Editing a minibinder against uridine kinase

The target was uridine kinase, with this sequence: MSGLSDNRRVLVESVAEEFLHNSRRGRRLVAVEGASDAPAARFADDLATILGERGQHAVRVSLGDVDEATLRRDTIEPFRAGTLPGADEDAVLVVDGRRLLNDAVRGVWHFTVWTLAGDDLPHSGVNVDVDVTDEDSPKRYFYDLCKLPPSFGERRPAAS

The starting minibinder had this sequence: MSNMRRILAEMAKAKSEEDLFSLIQIQLAKVRWYVYELRKKGGSREEIEELRRRLEEFLRNVFRIFRDRLSREVIEEIREEAEEIFED

Folding the sequences together gives this model.
């Protein structure tokens, strides 16, 4: 059991709660991608762990840079068919990798996360942008049309 | 509004009505979550109204810019969903 800091656990639990608020049943698919591979993979690991603690059957897959055909053949289709290990009814697939968020595959995901750090660009087409510049205290990044009140959250300054 | 302009520019790259609708739905879902979180944490009525005003401004721009790319039925659905966000 890797030690999640208290602050990181709170943020990851908030993200899990948002996902579960919108997607309670069925085989659900979650993508985690980011400007850099390693922070996205670590976030996906923690998200899968927290989902498991909340009673979900999380199936964790880390892909790297695979093309759409490979993604569909080796991961998505087996998960939907129940033949991927752990793909029980109501299971949650948590995937990290590259090229998960393009138009060709965007529609397969029930929930999407983008991780960023420093001067990395946010992604306007995901459910949650997470600033992981400080991995022990990640924050939601609000790259959207709505400027939230300061009490809710703020964009983190770049650490350059 | 630099974030709004960036979001609208990204939406303009969508190649189909279905993709454009999906991008709009993501923004609605984000606002729905923000309203839920603010109410849960005891956010003020003014904070909720600011979110409403921002969403209304966004949708006015979407309907103005993408009028010829969105069917009347899709526009009505978007309006209905937006109103429902703030009913509770």
């Amino acid at each position: 059991m890797s030690g999640l800091s208290d602050n990181r656990r709170v943020l990851v639990e908030s993200v899990a709660e948002e996902f579960l608020h919108n997607s309670r049943r069925g085989r659900r698919l979650v993508a985690v991608e980011g400007a850099s591979d390693a922070p996205a993979a670590r976030f996906a690991d923690d998200l899968a762990t927290i989902l498991g603690e909340r009673g979900q059957h999380a199936v964790r897959v880390s892909l790297g840079d695979v093309d759409e055909a490979t993604l569909r053949r080796d991961t998505i289709e087996p998960f939907r068919a129940g033949t991927l290990p752990g793909a029980d009814e109501d299971a949650v697939l948590v995937v990290d990798g590259r090229r998960l968020l393009n138009d060709a595959v965007r529609g397969v995901w029930h929930f999407t996360v983008w991780t960023l750090a420093g001067d990395d660009l946010p992604h306007s087409g995901v459910n949650v942008d997470v600033d992981v510049t400080d991995e022990d205290s990640p924050k939601r990044y609000f790259y959207d049309l709505c400027k939230l009140p300061p009490s809710f959250g703020e964009r983190r300054p770049a650490a350059s | 509004m630099s974030n709004m302009r960036r979001i609208l520019a990204e939406m303009a790259k969508a190649k189909s009505e279905e993709d454009l609708f999906s991008l709009i739905q993501i923004q609605l879902a984000k606002v729905r979550w923000y309203v839920y979180e603010l109410r849960k944490k005891g956010g003020s009525r003014e904070e909720i109204e600011e979110l409403r005003r921002r969403l209304e401004e966004f949708l006015r721009n979407v309907f103005r810019i993408f009028r010829d790319r969105l069917s009347r039925e899709v526009i009505e659905e978007i309006r209905e969903e937006a109103e429902e966000i703030f009913e509770d």

All structures and effects on binding described here were computed predictions, not measurements.

The starting sequence served as the working design, on which each edit was made and against which it was judged. The first edit was K30Y, in helix 2 of the binder, where K30 hydrogen-bonded to the backbone of target V126 and lay against N127. In the prediction, K30Y rendered the binder far less sticky toward the target. The variant could not be placed with confidence, so its contacts were unknown. A rigid ring was probably a poor substitute for a flexible chain that reached the target's backbone. K30 stayed.

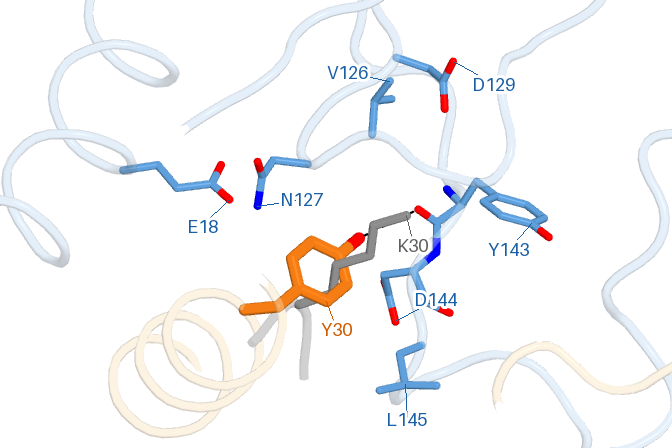
K30Y, with the old side chain in gray, the new one in orange and target residues, including V126, N127 and D144, in blue. Here and below, any dashes link polar atoms that lie close in one sampled model; the discussion ignores those that don't recur across predictions.

W33H put a smaller, more polar ring in helix 2, where the binder's tryptophan rested on E17, E18 and H21 of a target helix. With this edit, predicted binding came out weaker than for the working design. No reliable pose emerged, but histidine may have covered too little of that helix.

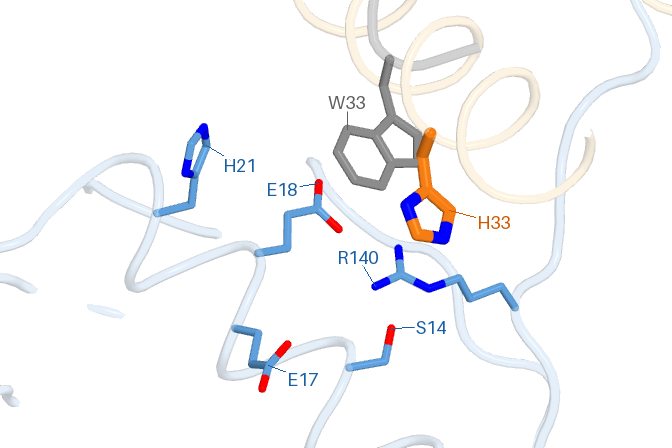
W33H beside target residues E17, E18 and H21.

W33F replaced the same tryptophan, lying across target E17, E18 and H21, with a wholly nonpolar ring. My read on W33F: probably a loss in predicted affinity. Its placement was also uncertain. Since polar and nonpolar single rings both fell short, the breadth of tryptophan likely mattered, and W33 was retained.

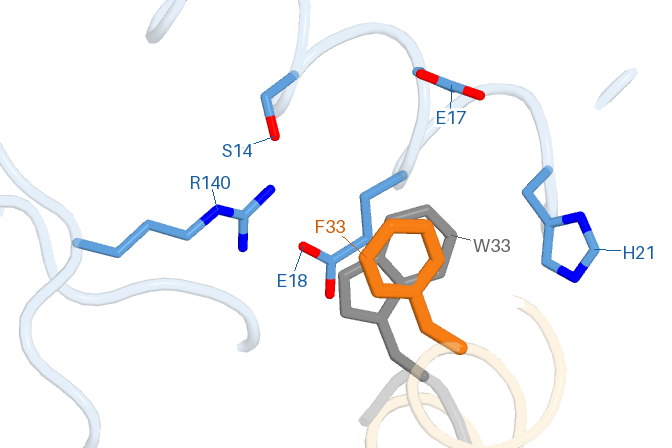
W33F with target S14, E17, E18, H21 and R140.

Q27V changed a helix 2 glutamine that hydrogen-bonded to the backbone of target S124 and touched L145. As modelled, the edit left the binder less sticky, and it was dropped. The new contacts could not be trusted, though valine's short hydrocarbon side chain has no way to make that hydrogen bond, which may explain the loss.

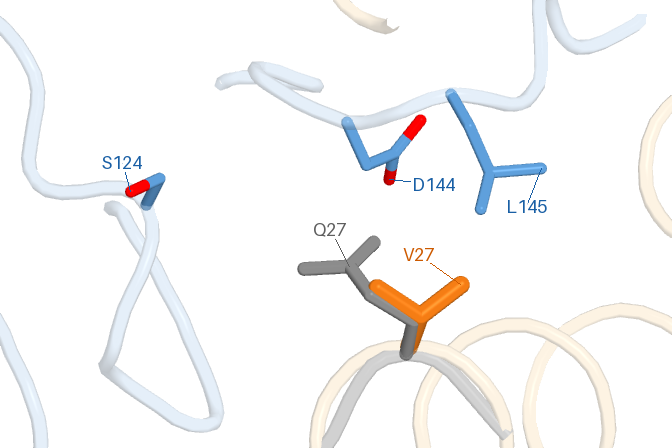
Q27V laid onto the earlier design's pose, near target S124, D144 and L145.

K30G removed the binder side chain that reached target V126 and N127. Computed binding came out weaker than for the working design, and the variant had no dependable pose. Glycine offers nothing to replace those contacts and tends to loosen helices, so either effect could have contributed. The lysine remained.

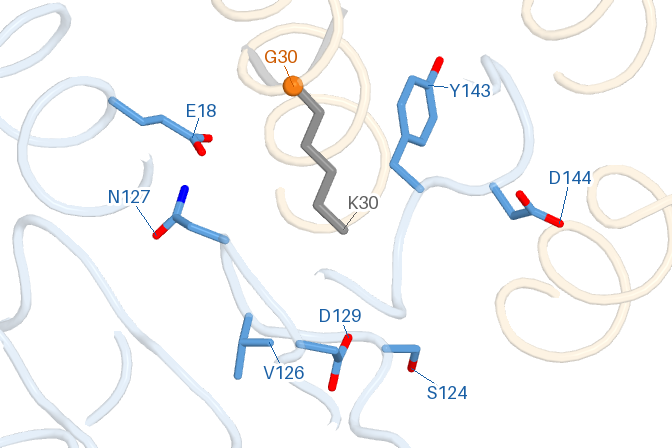
K30G among target residues including V126, N127 and Y143.

Q27Y placed an aromatic ring where the binder's glutamine met target S124 and L145. The prediction pointed to a probable loss in affinity, with no clear binding geometry. Neither a smaller nor a larger residue had matched glutamine, suggesting that the site suited an amide at that particular reach.

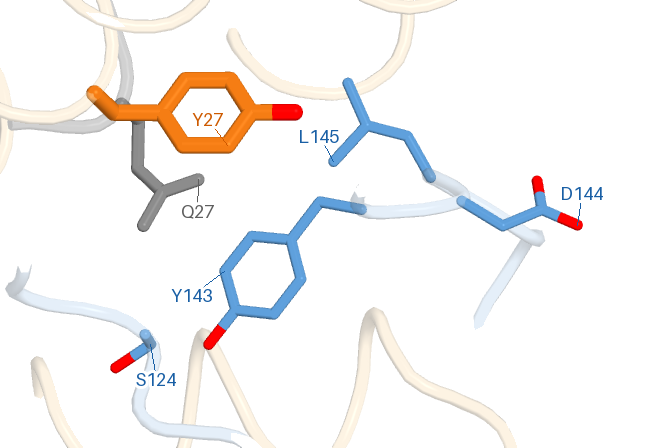
Q27Y near target S124, Y143, D144 and L145.

I7A trimmed a helix 1 isoleucine that sat against target D144 and L145. In the model, this made the binder less sticky toward the target. Its position on the target was unresolved, but alanine presumably gave up hydrophobic contact with L145. I7 was kept.

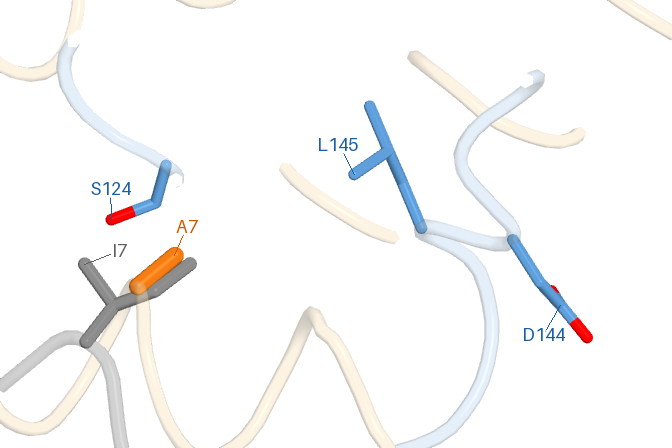
I7A with target S124, D144 and L145.

Y36M exchanged a helix 2 tyrosine, which leaned on target H21, for a flexible nonpolar chain. With Y36M, binding was predicted to be weaker than for the working design, which stayed unchanged. No convincing complex was obtained. A flat ring may simply have been the better partner for the target's histidine.

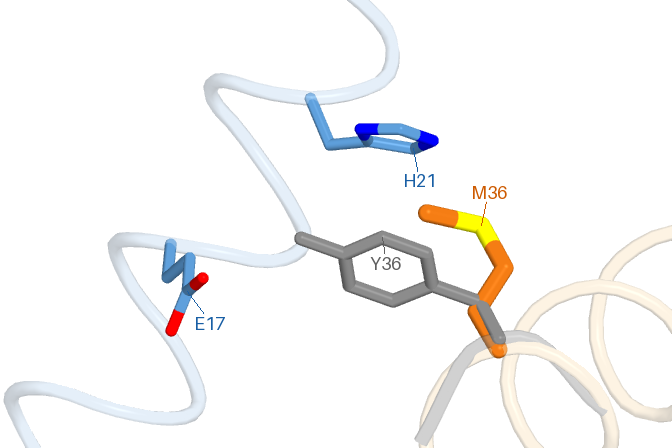
Y36M laid onto the earlier design's pose, beside target E17 and H21.

R54Q swapped a charged residue for a neutral amide in helix 3, where the arginine touched target C146. My read on R54Q: probably a gain in predicted affinity. Q54 kept the C146 contact and added a hydrogen bond to the backbone of target K147. Elsewhere, binder E10 gained hydrogen bonds to target S124 and Y143. The shorter side chain likely met the loop's backbone more easily, and removing a positive charge near a target lysine may have helped. R54Q entered the working design.

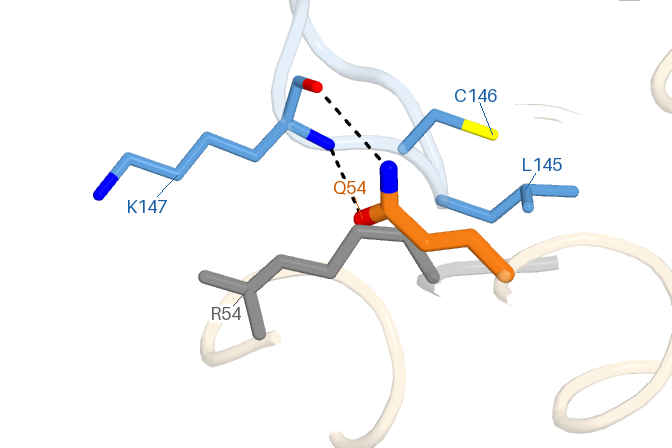
R54Q alongside target L145, C146 and K147.

K30H was made on this updated binder, in which K30 hydrogen-bonded to the backbones of target V126 and Y143, touched N127 and formed a salt bridge with D144. In the prediction, K30H rendered the binder far less sticky, and it was discarded. There was no trustworthy pose to inspect. Histidine, tyrosine and glycine all lack lysine's long, flexible, positively charged side chain, a plausible common cause of their losses.

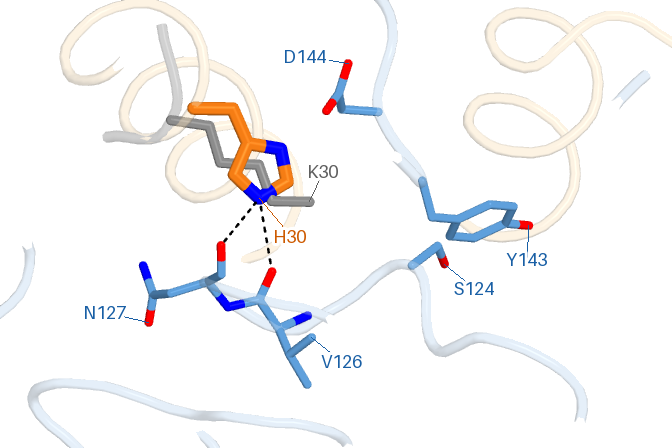
K30H with target S124, V126, N127, Y143 and D144.

Y34R altered a helix 2 tyrosine that nestled among target F142, D144, L148 and F152 and hydrogen-bonded to D144. With Y34R, predicted binding came out far stronger than for the working design. Arginine still lay against F142, L148 and F152, and now formed a salt bridge with D144. Its hydrocarbon stem apparently served the nonpolar patch while its charged tip paired with the acid. The gain came despite the nearby positive charge of target R140. Binder I7 also lost contact with target D144, and binder K30 lost its bonds to target V126 and D144, so those links seemed dispensable here. Y34R was carried forward with R54Q.

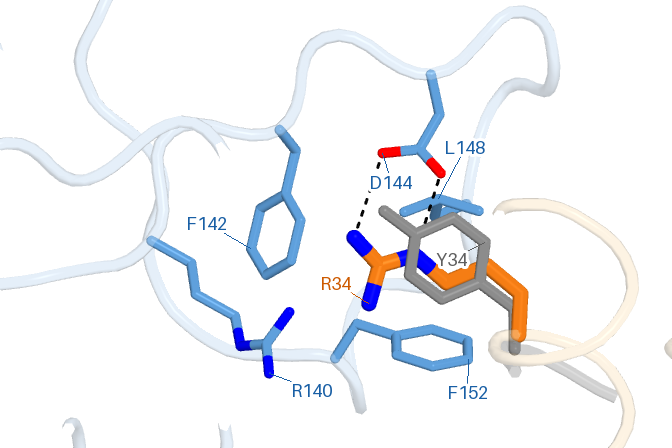
Y34R among target R140, F142, D144, L148 and F152.

A29E introduced an acid at a helix 2 alanine that only grazed target N22 and N127. I read the prediction as probably a large loss in affinity. The variant found no well-defined pose. There may have been too little room for glutamate, or too little water around its charge, so a lightly touching residue was not necessarily free to change. A29 stayed.

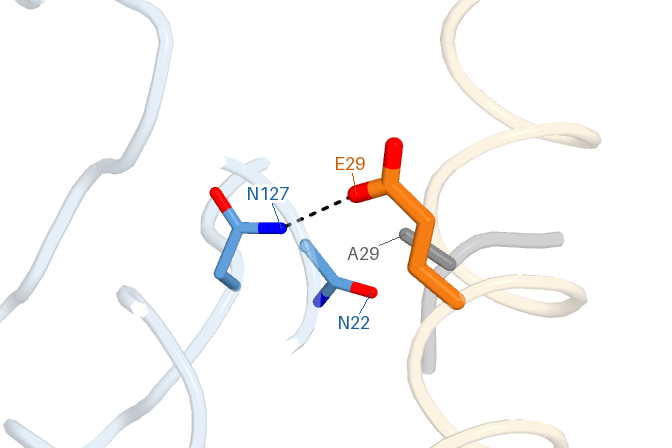
A29E near target N22 and N127.

E37H replaced a helix 2 glutamate that lay against target F152. As computed, the edit made the binder far less sticky, and it was not kept. Its contacts were too uncertain to interpret. A ring might have seemed a natural neighbour for phenylalanine, and the old contact did not explain so large a drop.

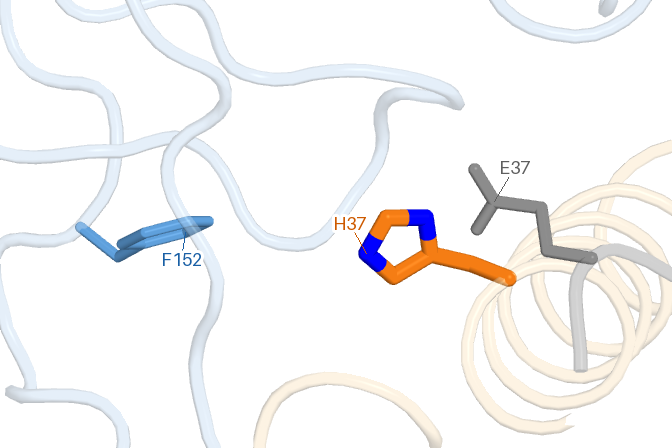
E37H beside target F152.

W33H was tried again, now alongside R34 and Q54, with the binder's tryptophan still spanning target E17, E18 and H21. Modelled binding came out far weaker than for the working design. The binder shifted, and H33 touched target R140 instead. Binder N3 moved from target Y143 and D144 to K147 and L148, while binder D19 drew away from target D103. These changes suggested that tryptophan helped seat the whole binder, and it was retained.

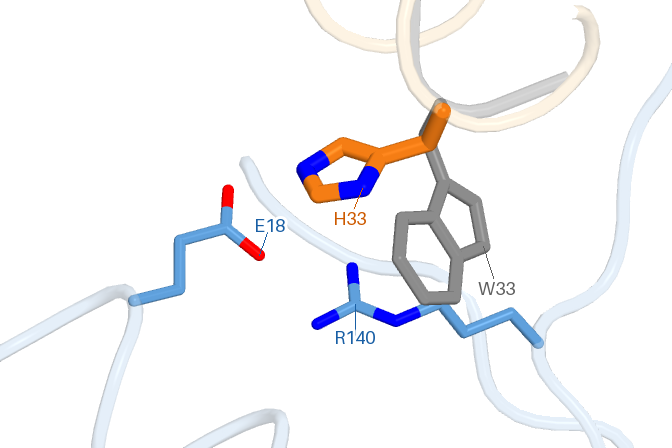
W33H with target E18 and R140, the old binder laid onto the variant's pose.

D19R reversed a charge early in helix 2, where the aspartate formed a salt bridge with target R106 and touched the similarly charged D103. My read on D19R: probably a large loss in predicted affinity. No reliable arrangement was found. Arginine could have relieved the repulsion from D103, but it likely traded the salt bridge for repulsion from R106. D19 remained.

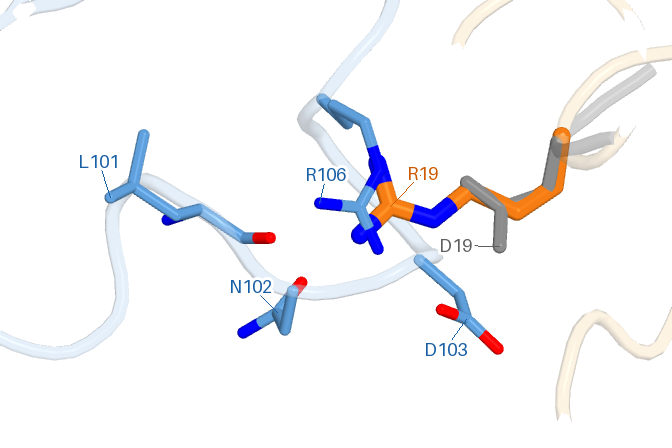
D19R laid onto the earlier design's pose, near target D103 and R106.

E18A changed the binder's own E18, a helix 2 residue with no consistent target contact. In the model, E18A left the binder far less sticky, and it was set aside. The pose was uncertain, and interface contacts offered no explanation for the result.

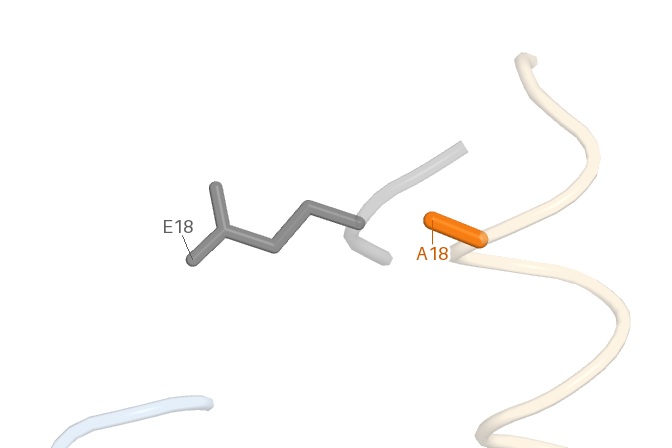
E18A on the binder, with no target residue close enough to be drawn.

Y36L put a branched nonpolar residue in place of the binder tyrosine, which now hydrogen-bonded to target E17 as well as touching H21. With Y36L, predicted binding came out far weaker than for the working design. Leucine made no lasting contact, and the binder moved. Binder K30 gained hydrogen bonds to the backbones of target H123, S124 and V126, but binder I7 left target L145 and binder D19 left target D103. As with methionine, losing the ring against H21 was a likely cause. Y36 was kept.

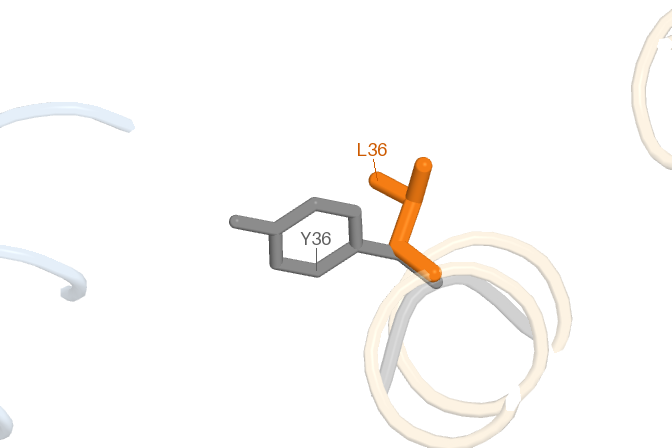
Y36L, with the old binder laid onto the variant's pose and no target residue close enough to be drawn.

E10D shortened a helix 1 glutamate that by now only brushed target S124. My read on E10D: probably a gain in computed affinity. D10 sat against S124 and hydrogen-bonded to it. With the same charge on a shorter, less mobile side chain, aspartate probably held its carboxylate more steadily beside the serine. The edit was adopted.

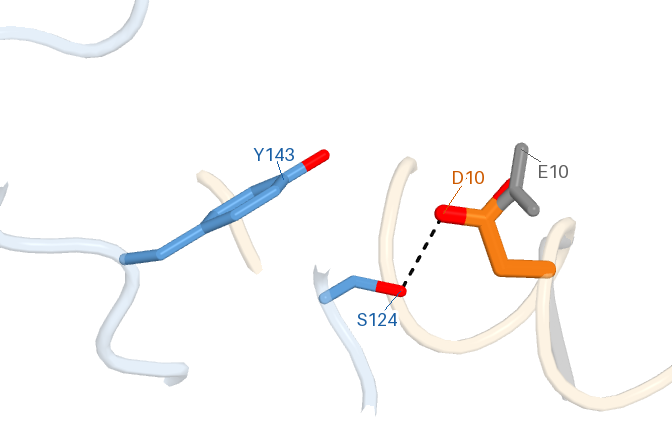
E10D beside target S124 and Y143.

The best design overall combined E10D, Y34R and R54Q, and had a confidently modelled interface. It was predicted to bind far better than the starting design, and its sequence was: MSNMRRILADMAKAKSEEDLFSLIQIQLAKVRWRVYELRKKGGSREEIEELRRQLEEFLRNVFRIFRDRLSREVIEEIREEAEEIFED

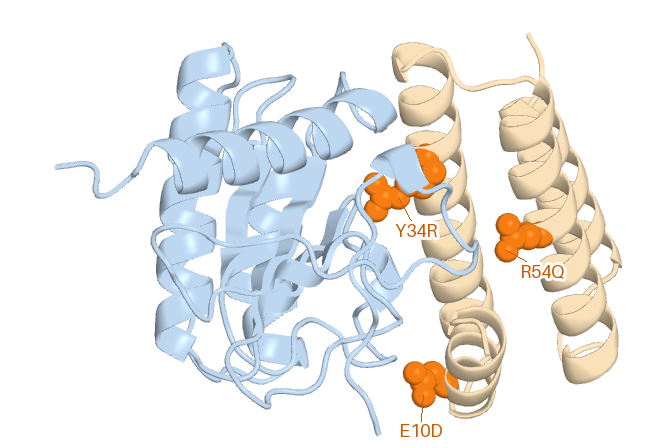
The whole final complex, with the target in pale blue, the binder in pale orange and the side chains changed by E10D, Y34R and R54Q as orange spheres.

The predictions favored a binder whose helix 2 carried most of the interface. Against the target helix bearing E17 and H21, they preferred a broad tryptophan at binder position 33 and a tyrosine at 36. Against the target loops around S124 and D144, they preferred side chains of suitable reach with polar tips: aspartate at 10, glutamine at 27, lysine at 30 and especially arginine at 34, which combined nonpolar contact with a salt bridge. They also favored a hydrophobic isoleucine at 7 for target L145, a neutral glutamine at 54 for the backbone of target K147, and an acid at 19 for target R106. Binder V31, L38, L51 and F58 added nonpolar contacts along target L145 to F152, though they were never varied.

The changes to avoid, by these predictions, were shrinking the side chains at binder positions 7 and 33, removing the ring at 36, replacing Q27 or K30 with short or aromatic residues, reversing the charge at 19 and putting glutamate in place of the small A29. The predictions also favored keeping the binder's E18 and E37, for reasons their contacts did not reveal.